An arginine on a helix of the target, an archaeal SIS domain-containing protein, stands out at this binding site: aromatic, aliphatic and acidic side chains of a 94-residue minibinder all gather around it. Every structure and every change in binding described here is computed by a model that predicts and rates interfaces, and none is measured.

Target sequence: MEEAEKHIIERITQTLEASDVKERDQFMDTILATDKIFIYGVGRSGLVAKSFAIRLVQLGLKVFFIGETVTPIVEPNDLVIIISNTGQTMSAVQTANIVRRVGATVVAITSRDHSKLAHAASVVIHLQTGTADEDSELAPLGTVFEDSTQIFLDGIVSNLAKKMGASESKMRARHSIWV

Starting binder: GIRYVDAEKVEAFIRDRYADIKIDEIFPFEVPGGDYLYVDVYIKDDDGDFLTFIDLALNVALSQEAAYAVVEQAFEKLIAQGFTEDVEIIADPQ

Computed backbone of the complex, before any changes:
């Protein structure tokens, strides 16, 4: 295993082992109880968000990415999932505050306990990545956060599929060939 | 509803009156069909990091002077407690 790959995998493992089962369970319950799910993030966090959105569509859920040209209005029984490493991304923070005032549920996925985004969120998923000296060389910027989030959300998909009775073949039937 | 509170004037009032406070951002916004102008004020510490937050819900039927008084009340609370906790105020007409 290449040095950077090994470092990143070790950091992801530490991050996910420290994650809170109650936060994970609450997140899954919220997804299952909501009508429309909206997902948002910027940069690589936005790409992780879109990756998750594809899987939720395959599970049969109503999912939209905020900022797309044709999206429905957020309503009080809806869920907005916002991914931001620092929780300080101003477009994410403003989105969260608008959603909160609409009366819909905000779930934030972030590495920070204290942030503008976490303050606005109904539920916070803390992926506490911290820092390591080798990160600047082997896992620059938000790499550990983005990779940890990707794997965490793939775990969420696996557990949701089980709870919903979804099979791989049913998910494949919903797979978009244009994405 | 009918709007009496002017968001630009509220923001300008905050920036002028509290120029000595390290304000990071001011976000005035409304929700379609709602009765409030929301004003989110983010306060930073000396290092530029997020410190605390003022969260105002100003009924749009307030007079502009009443809206300014609520802003002053919020900053008085924040100053009095030493910027350690967030301040939240929902203000409606009497």
């Amino acid at each position: 295993m290449e040095e950077a790959e090994k470092h990143i995998i070790e950091r992801i493992t530490q991050t996910l082992e420290a994650s809170d089962v109650k936060e994970r369970d609450q997140f899954m319950d919220t997804i299952l109880a909501t009508d429309k799910i909206f997902i948002y993030g910027v940069g690589r966090s936005g790409l992780v968000a879109k990756s998750f959105a594809i899987r939720l569509v395959q599970l049969g859920l109503k999912v939209f990415f905020i900022g797309e040209t044709v999206t429905p209005i957020v309503e009080p029984n809806d869920l907005v999932i916002i991914i931001s490493n620092t929780g300080q991304t101003m477009s994410a923070v403003q989105t969260a505050n608008i959603v909160r005032r609409v009366g819909a549920t905000v779930v934030a996925i972030t590495s920070r306990d204290h942030s503008k985004l976490a303050h606005a969120a109904s539920v916070v998923i803390h992926l506490q990545t911290g820092t390591a000296d080798e990160d600047s060389e082997l896992a620059p910027l938000g790499t550990v956060f983005e990779d940890s989030t990707q794997i965490f959300l793939d775990g969420i998909v696996s557990n949701l599929a089980k709870k919903m009775g979804a099979s791989e073949s049913k998910m494949r039937a919903r797979h978009s060939i244009w994405v | 509803g009918i709007r009496y509170v002017d968001a630009e004037k509220v923001e300008a009032f905050i920036r002028d009156r509290y120029a000595d406070i390290k304000i990071d951002e001011i976000f005035p916004f409304e929700v379609p069909g709602g009765d409030y102008l929301y004003v989110d004020v983010y306060i930073k510490d000396d290092d530029g990091d997020f410190l605390t937050f003022i969260d105002l819900a100003l009924n749009v039927a307030l007079s502009q002077e009443a809206a300014y008084a609520v802003v002053e009340q919020a900053f008085e609370k924040l100053i009095a407690q030493g910027f350690t906790e967030d301040v939240e105020i929902i203000a409606d007409p009497q």

That arginine is R101. It shares a helical surface of the target with V93, Q94, N97, I98, R100 and V102, and beside this lies a second patch, formed by the loop residues H114 and S115 and the helical K116 and H119. The binder meets the site mainly with its strands. Its F27 rests on target M90 and Q94, F29 on N97, I98 and R101, and Y38 on R101, while its D24 forms a salt bridge with target K116. Each round makes a substitution in the current lead, the best design so far, and is judged against it.

Round 1 makes D86A in a binder loop, where the aspartate lies against target H119 and hydrogen bonds to it. The modelled interaction gets stronger, and D86A is carried forward. The alanine has no lasting contact with the target, so the contacts alone do not explain the gain. Possibly the hydrogen bond did not repay the cost of stripping water from a carboxylate.

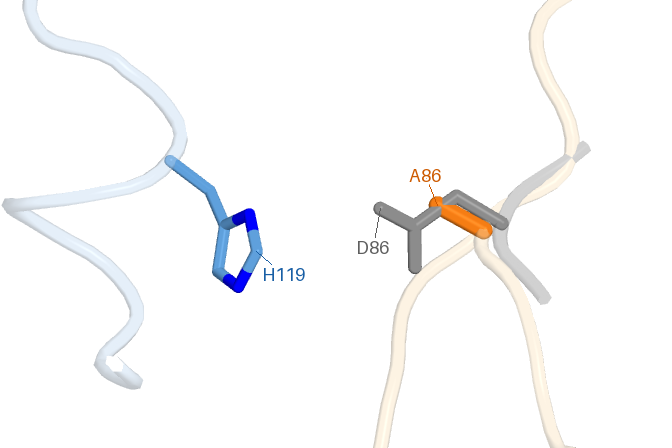
D86A near target H119, with the old side chain in gray, the new one in orange and the target in blue. Dashes in these pictures mark polar contacts in a single prediction; the text goes by what most predictions agree on, which may be fewer bonds.

Round 2 tries D40F on the binder's second strand, replacing an aspartate that hydrogen bonds to target N97. The variant is a far poorer predicted binder, and D40 stays. The phenylalanine touches N97 but cannot hydrogen bond to it. A large nonpolar ring probably fits badly among the polar groups here.

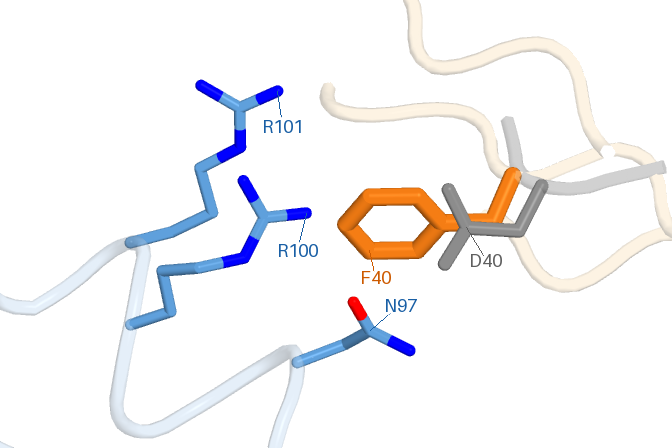
D40F with target N97, R100 and R101.

In round 3 the substitution is Y42F, on the same strand. The tyrosine lies against target V93 and K116 and hydrogen bonds to N97. This variant scores below the current lead and is set aside. The ring still meets V93 and K116, but the bond to N97 is gone, and binder F50 loses a contact it has with target H119 in the lead. Since only the hydroxyl has been removed, that group appears to contribute in its own right.

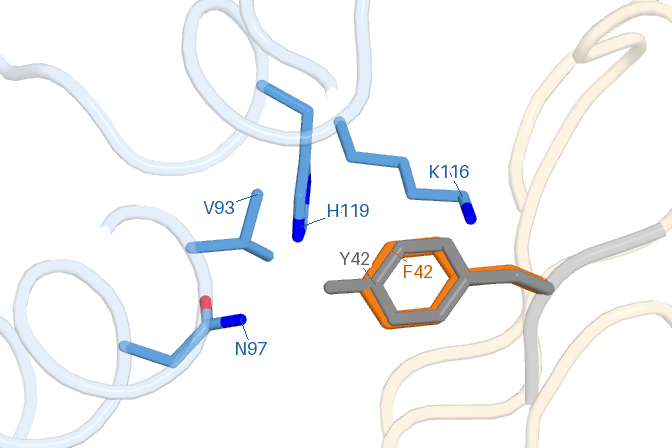
Y42F with target V93, N97, K116 and H119.

Round 4 turns to V31Y, at a binder loop residue that touches target R101 and V102. Predicted binding is about the same, so the lead keeps its valine. The tyrosine holds those contacts and adds a hydrogen bond to the backbone of target I98, and binder D40 gains a salt bridge with R101. Meanwhile binder F29 comes away from N97 and R101, so the gains and losses may simply cancel.

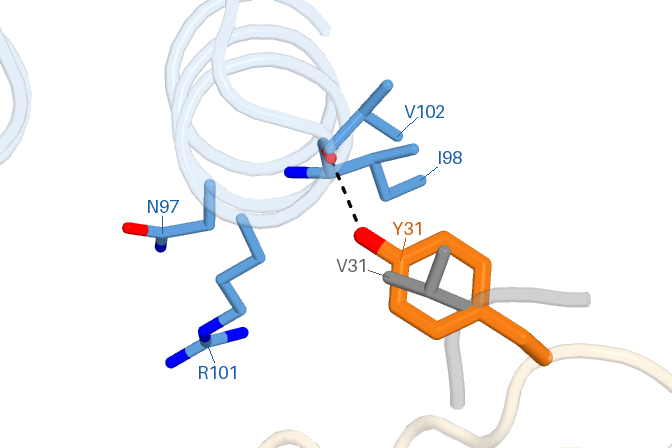
V31Y with target N97, I98, R101 and V102.

Round 5 makes F50N in another binder loop. In the current lead this phenylalanine nestles against target H114, S115, K116 and H119. The modelled interaction gets much weaker, and the substitution is dropped. The binder can no longer be placed reliably on the target, so there are no new contacts to read. A small polar amide presumably cannot replace the broad surface of the ring.

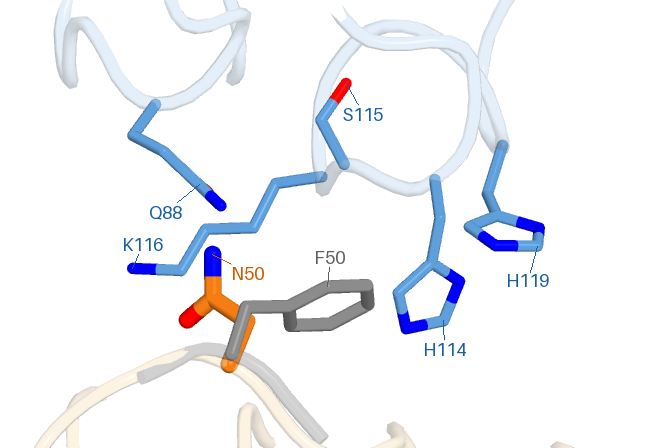
F50N, laid onto the earlier design's pose, with target Q88, H114, S115, K116 and H119.

Round 6 tests F50S, exchanging the same ring on the same patch for a serine. The result falls far below the current lead, which is unchanged. Here too the prediction settles on no trustworthy arrangement of the complex. Serine and asparagine can both hydrogen bond, which suggests that this ability is no substitute for nonpolar bulk at position 50.

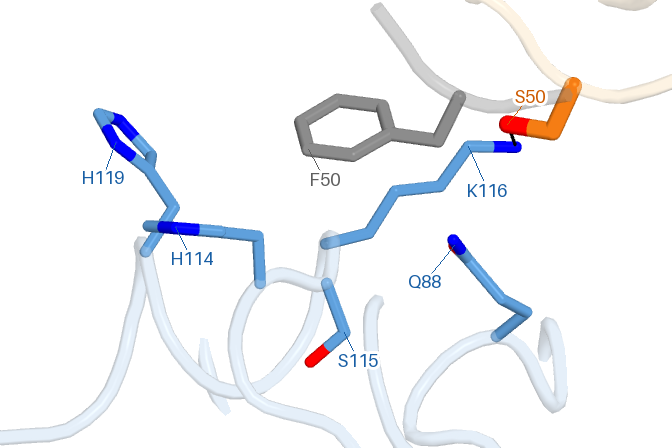
F50S with target Q88, H114, S115, K116 and H119.

Round 7 shortens an acid on the binder's fourth strand with E88D. The glutamate has no persistent contact with the target in the current lead. The variant scores about level with the lead, and E88 is retained. The aspartate finds no regular partner either, and a change that preserves charge at an unengaged position would be expected to matter little.

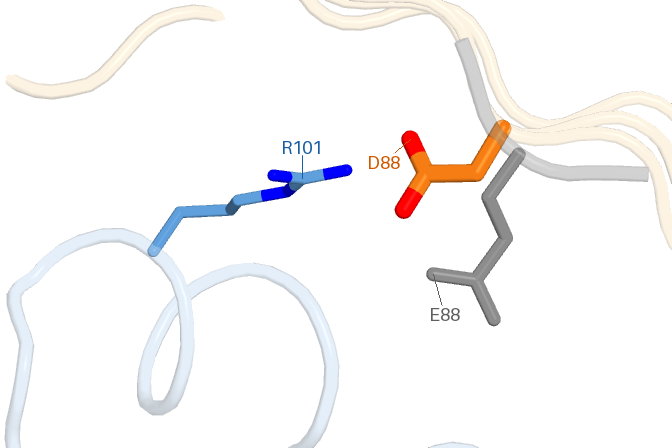
E88D with target R101.

In round 8, E25I alters a residue on the binder's first strand that leans on target M90 in the lead. The variant is a poorer predicted binder and is not kept. Isoleucine still touches M90, while binder F50 loses its contact with target H119. A nonpolar side chain might seem a natural partner for methionine, but the branched residue may shift the binder slightly, and it removes a negative charge near a basic surface.

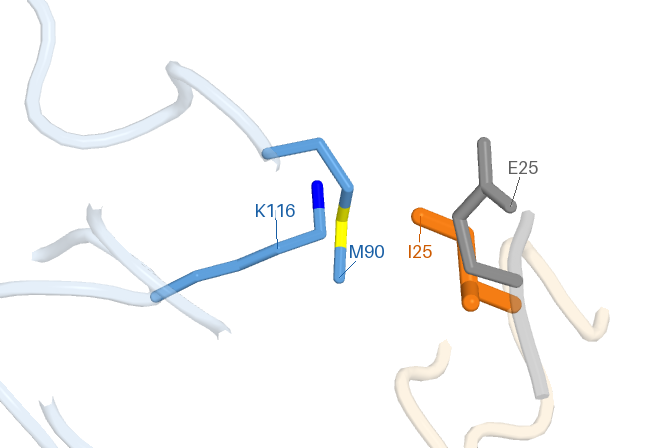
E25I with target M90 and K116.

Round 9 makes A57G on the binder's third strand, where the alanine does not consistently reach the target. The modelled interaction is essentially unchanged, and the lead stays as it is. Glycine makes no stable contact either, although a salt bridge appears between binder E88 and target R101. Any benefit from that pair may be offset by glycine's low preference for strands, or may just be small.

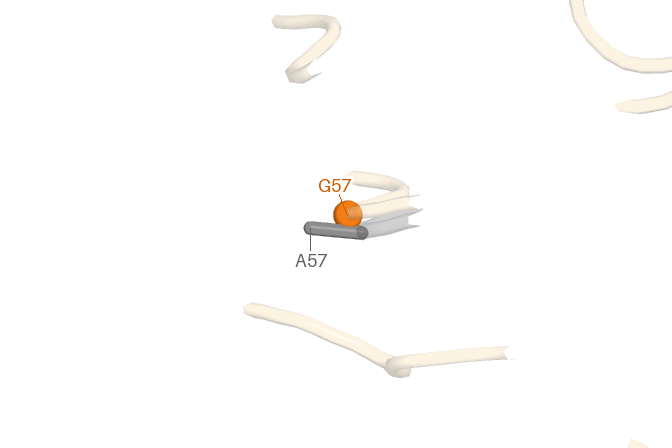
A57G on the binder, with no target residue close enough to be drawn.

Round 10 applies Y42D to the binder tyrosine that touches target V93 and K116 and bonds to N97. Predicted binding gets much weaker, so Y42 remains. No dependable docked structure emerges. Aspartate could in principle accept a hydrogen bond or pair with a lysine, but it is probably too short to do the tyrosine's job, and it offers V93 little nonpolar surface.

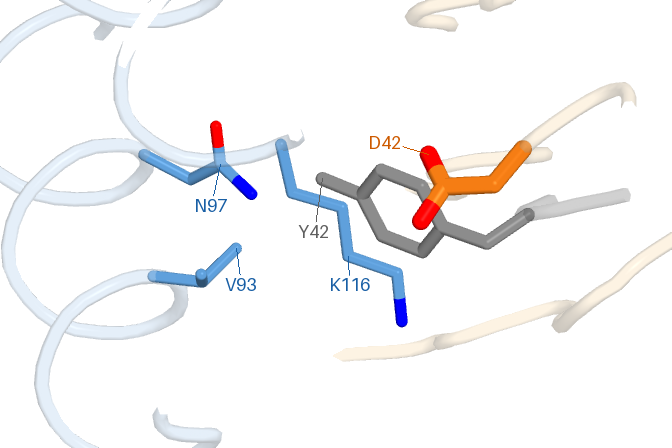
Y42D with target V93, N97 and K116.

Round 11 tries Y42M, offering the same target neighbours a flexible, nonpolar side chain. It scores far below the current lead and is discarded, and the binder's placement is again uncertain. Compare the variants at this position: phenylalanine keeps the ring and loses some ground, whereas aspartate and methionine give up the ring and lose much more. The likely reading is that the flat aromatic shape matters most, with the hydroxyl adding to it.

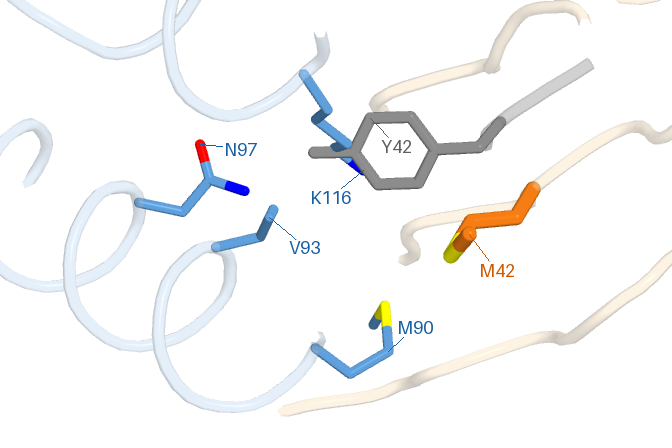
Y42M with target M90, V93, N97 and K116.

Round 12 makes F53A on the binder's third strand, where the phenylalanine rests against target H119. The variant is a better predicted binder and becomes the current lead, now D86A+F53A. Alanine still touches H119, binder D55 gains a hydrogen bond to that histidine, and binder F50 gains a backbone hydrogen bond with target H114. Binder D40 trades its bond to target N97 for a salt bridge with R101, which D55 releases, and binder E25 leaves target M90. The pattern suggests that removing the ring lets its neighbours settle more closely around the histidines.

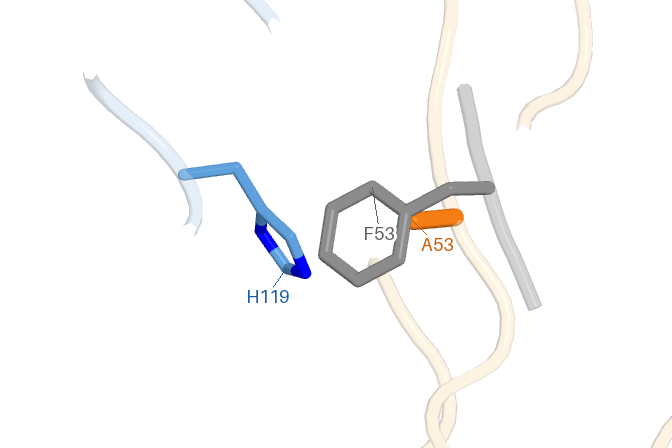
F53A with target H119.

In round 13 the substitution is D55Q, on the same strand. This aspartate now forms a salt bridge with target R100 and both touches and hydrogen bonds to H119. The modelled interaction becomes far weaker, and D55 is kept. Glutamine hydrogen bonds to target N97, R100 and H119, and binder E88 takes up a salt bridge with R100. However, binder A53 parts from H119, and binder L51 loses a backbone hydrogen bond with target H114. A short, charged side chain seems to hold this region in a way that a longer, neutral one cannot.

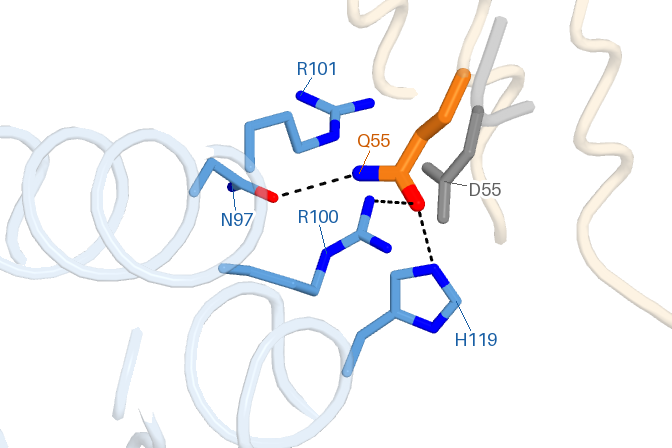
D55Q with target N97, R100, R101 and H119.

Round 14 tests F50E. The binder's phenylalanine covers target H114, S115, K116 and H119, and the residue also makes its backbone hydrogen bond with H114. This is a much poorer predicted binder, and the lead stands. Glutamate touches S115 and K116 and forms a salt bridge with the lysine, and binder E25 also reaches K116. Yet position 50 loses both histidines, and binder L51 its backbone bond with H114. As with asparagine and serine, the missing ring is the probable cause, even with a complementary charge in its place.

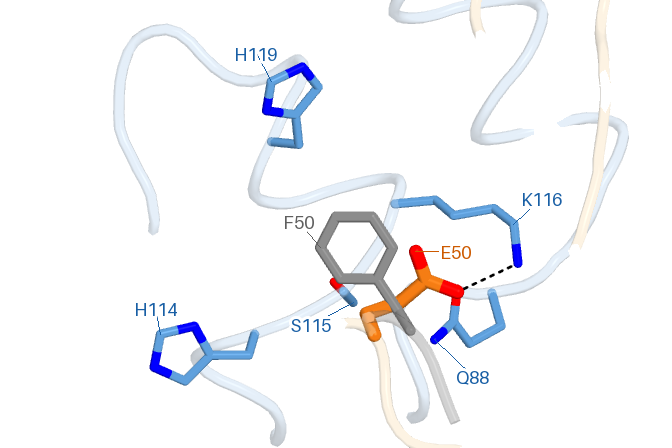
F50E with target Q88, H114, S115, K116 and H119.

Round 15 makes D49N at the adjacent binder loop position, where the aspartate only grazes target R112. The variant scores below the current lead and is left behind. Asparagine has no sustained target contact, and binder D55 no longer lies snugly against target H119. The contacts explain little here, though attraction between the aspartate and the arginine could act without close contact.

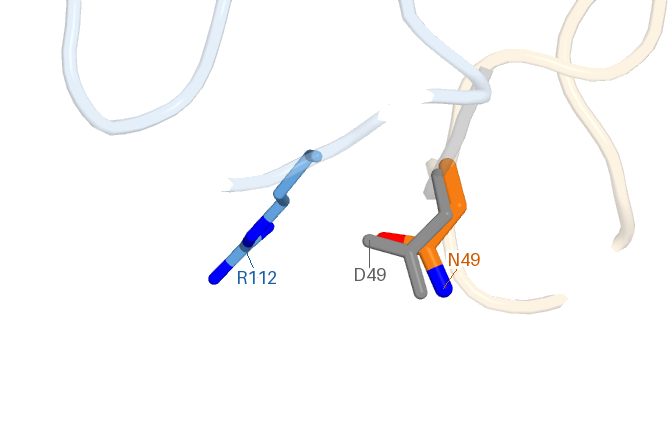
D49N with target R112.

Round 16 makes the same chemical change on the binder's second strand with D40N. In the current lead this aspartate forms a salt bridge with target R101. The modelled interaction gets stronger, and D40N is adopted. Asparagine restores the hydrogen bond to target N97, while binder E88 takes over the pairing with R101. An amide can both donate and accept hydrogen bonds, which may make it the better partner for N97. Together with D40F, this points to a small polar residue at position 40.

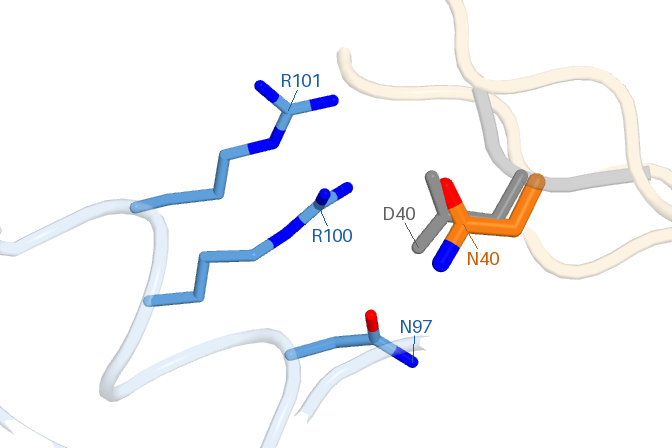
D40N with target N97, R100 and R101.

The best design overall is D40N+F53A+D86A, a far better predicted binder than the start, and its interface is modelled with confidence.

Final binder: GIRYVDAEKVEAFIRDRYADIKIDEIFPFEVPGGDYLYVNVYIKDDDGDFLTAIDLALNVALSQEAAYAVVEQAFEKLIAQGFTEAVEIIADPQ

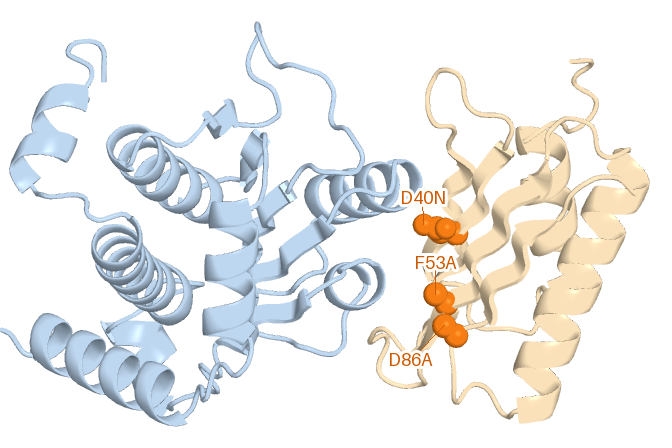
The whole final complex, with the target in pale blue, the binder in pale orange and the side chains changed by D40N+F53A+D86A as orange spheres.

For this target, the predictions favor a binder anchored by aromatic residues at positions 42 and 50: a tyrosine that lies on target K116 and bonds to N97, and a phenylalanine that covers H114, S115, K116 and H119. They also favor aspartate at binder position 55, facing target R100 and H119, and asparagine at 40, facing N97. Near H119, alanine is preferred to the original phenylalanine at binder position 53 and aspartate at 86. Binder F27, F29, V31 and Y38 cover the helical surface from target Q94 to V102, and binder D24 and E88 pair with target K116 and R101, although of these only V31 and E88 are varied, with little effect.

The changes to avoid are removing the ring at binder position 42 or 50, placing a bulky ring at 40, and exchanging the acids at 25, 49 or 55 for the neutral residues tried there. An added hydrogen bond or salt bridge is not enough to improve predicted binding, and seems to help only when the binder keeps its fit against the target's N97, H114 and H119.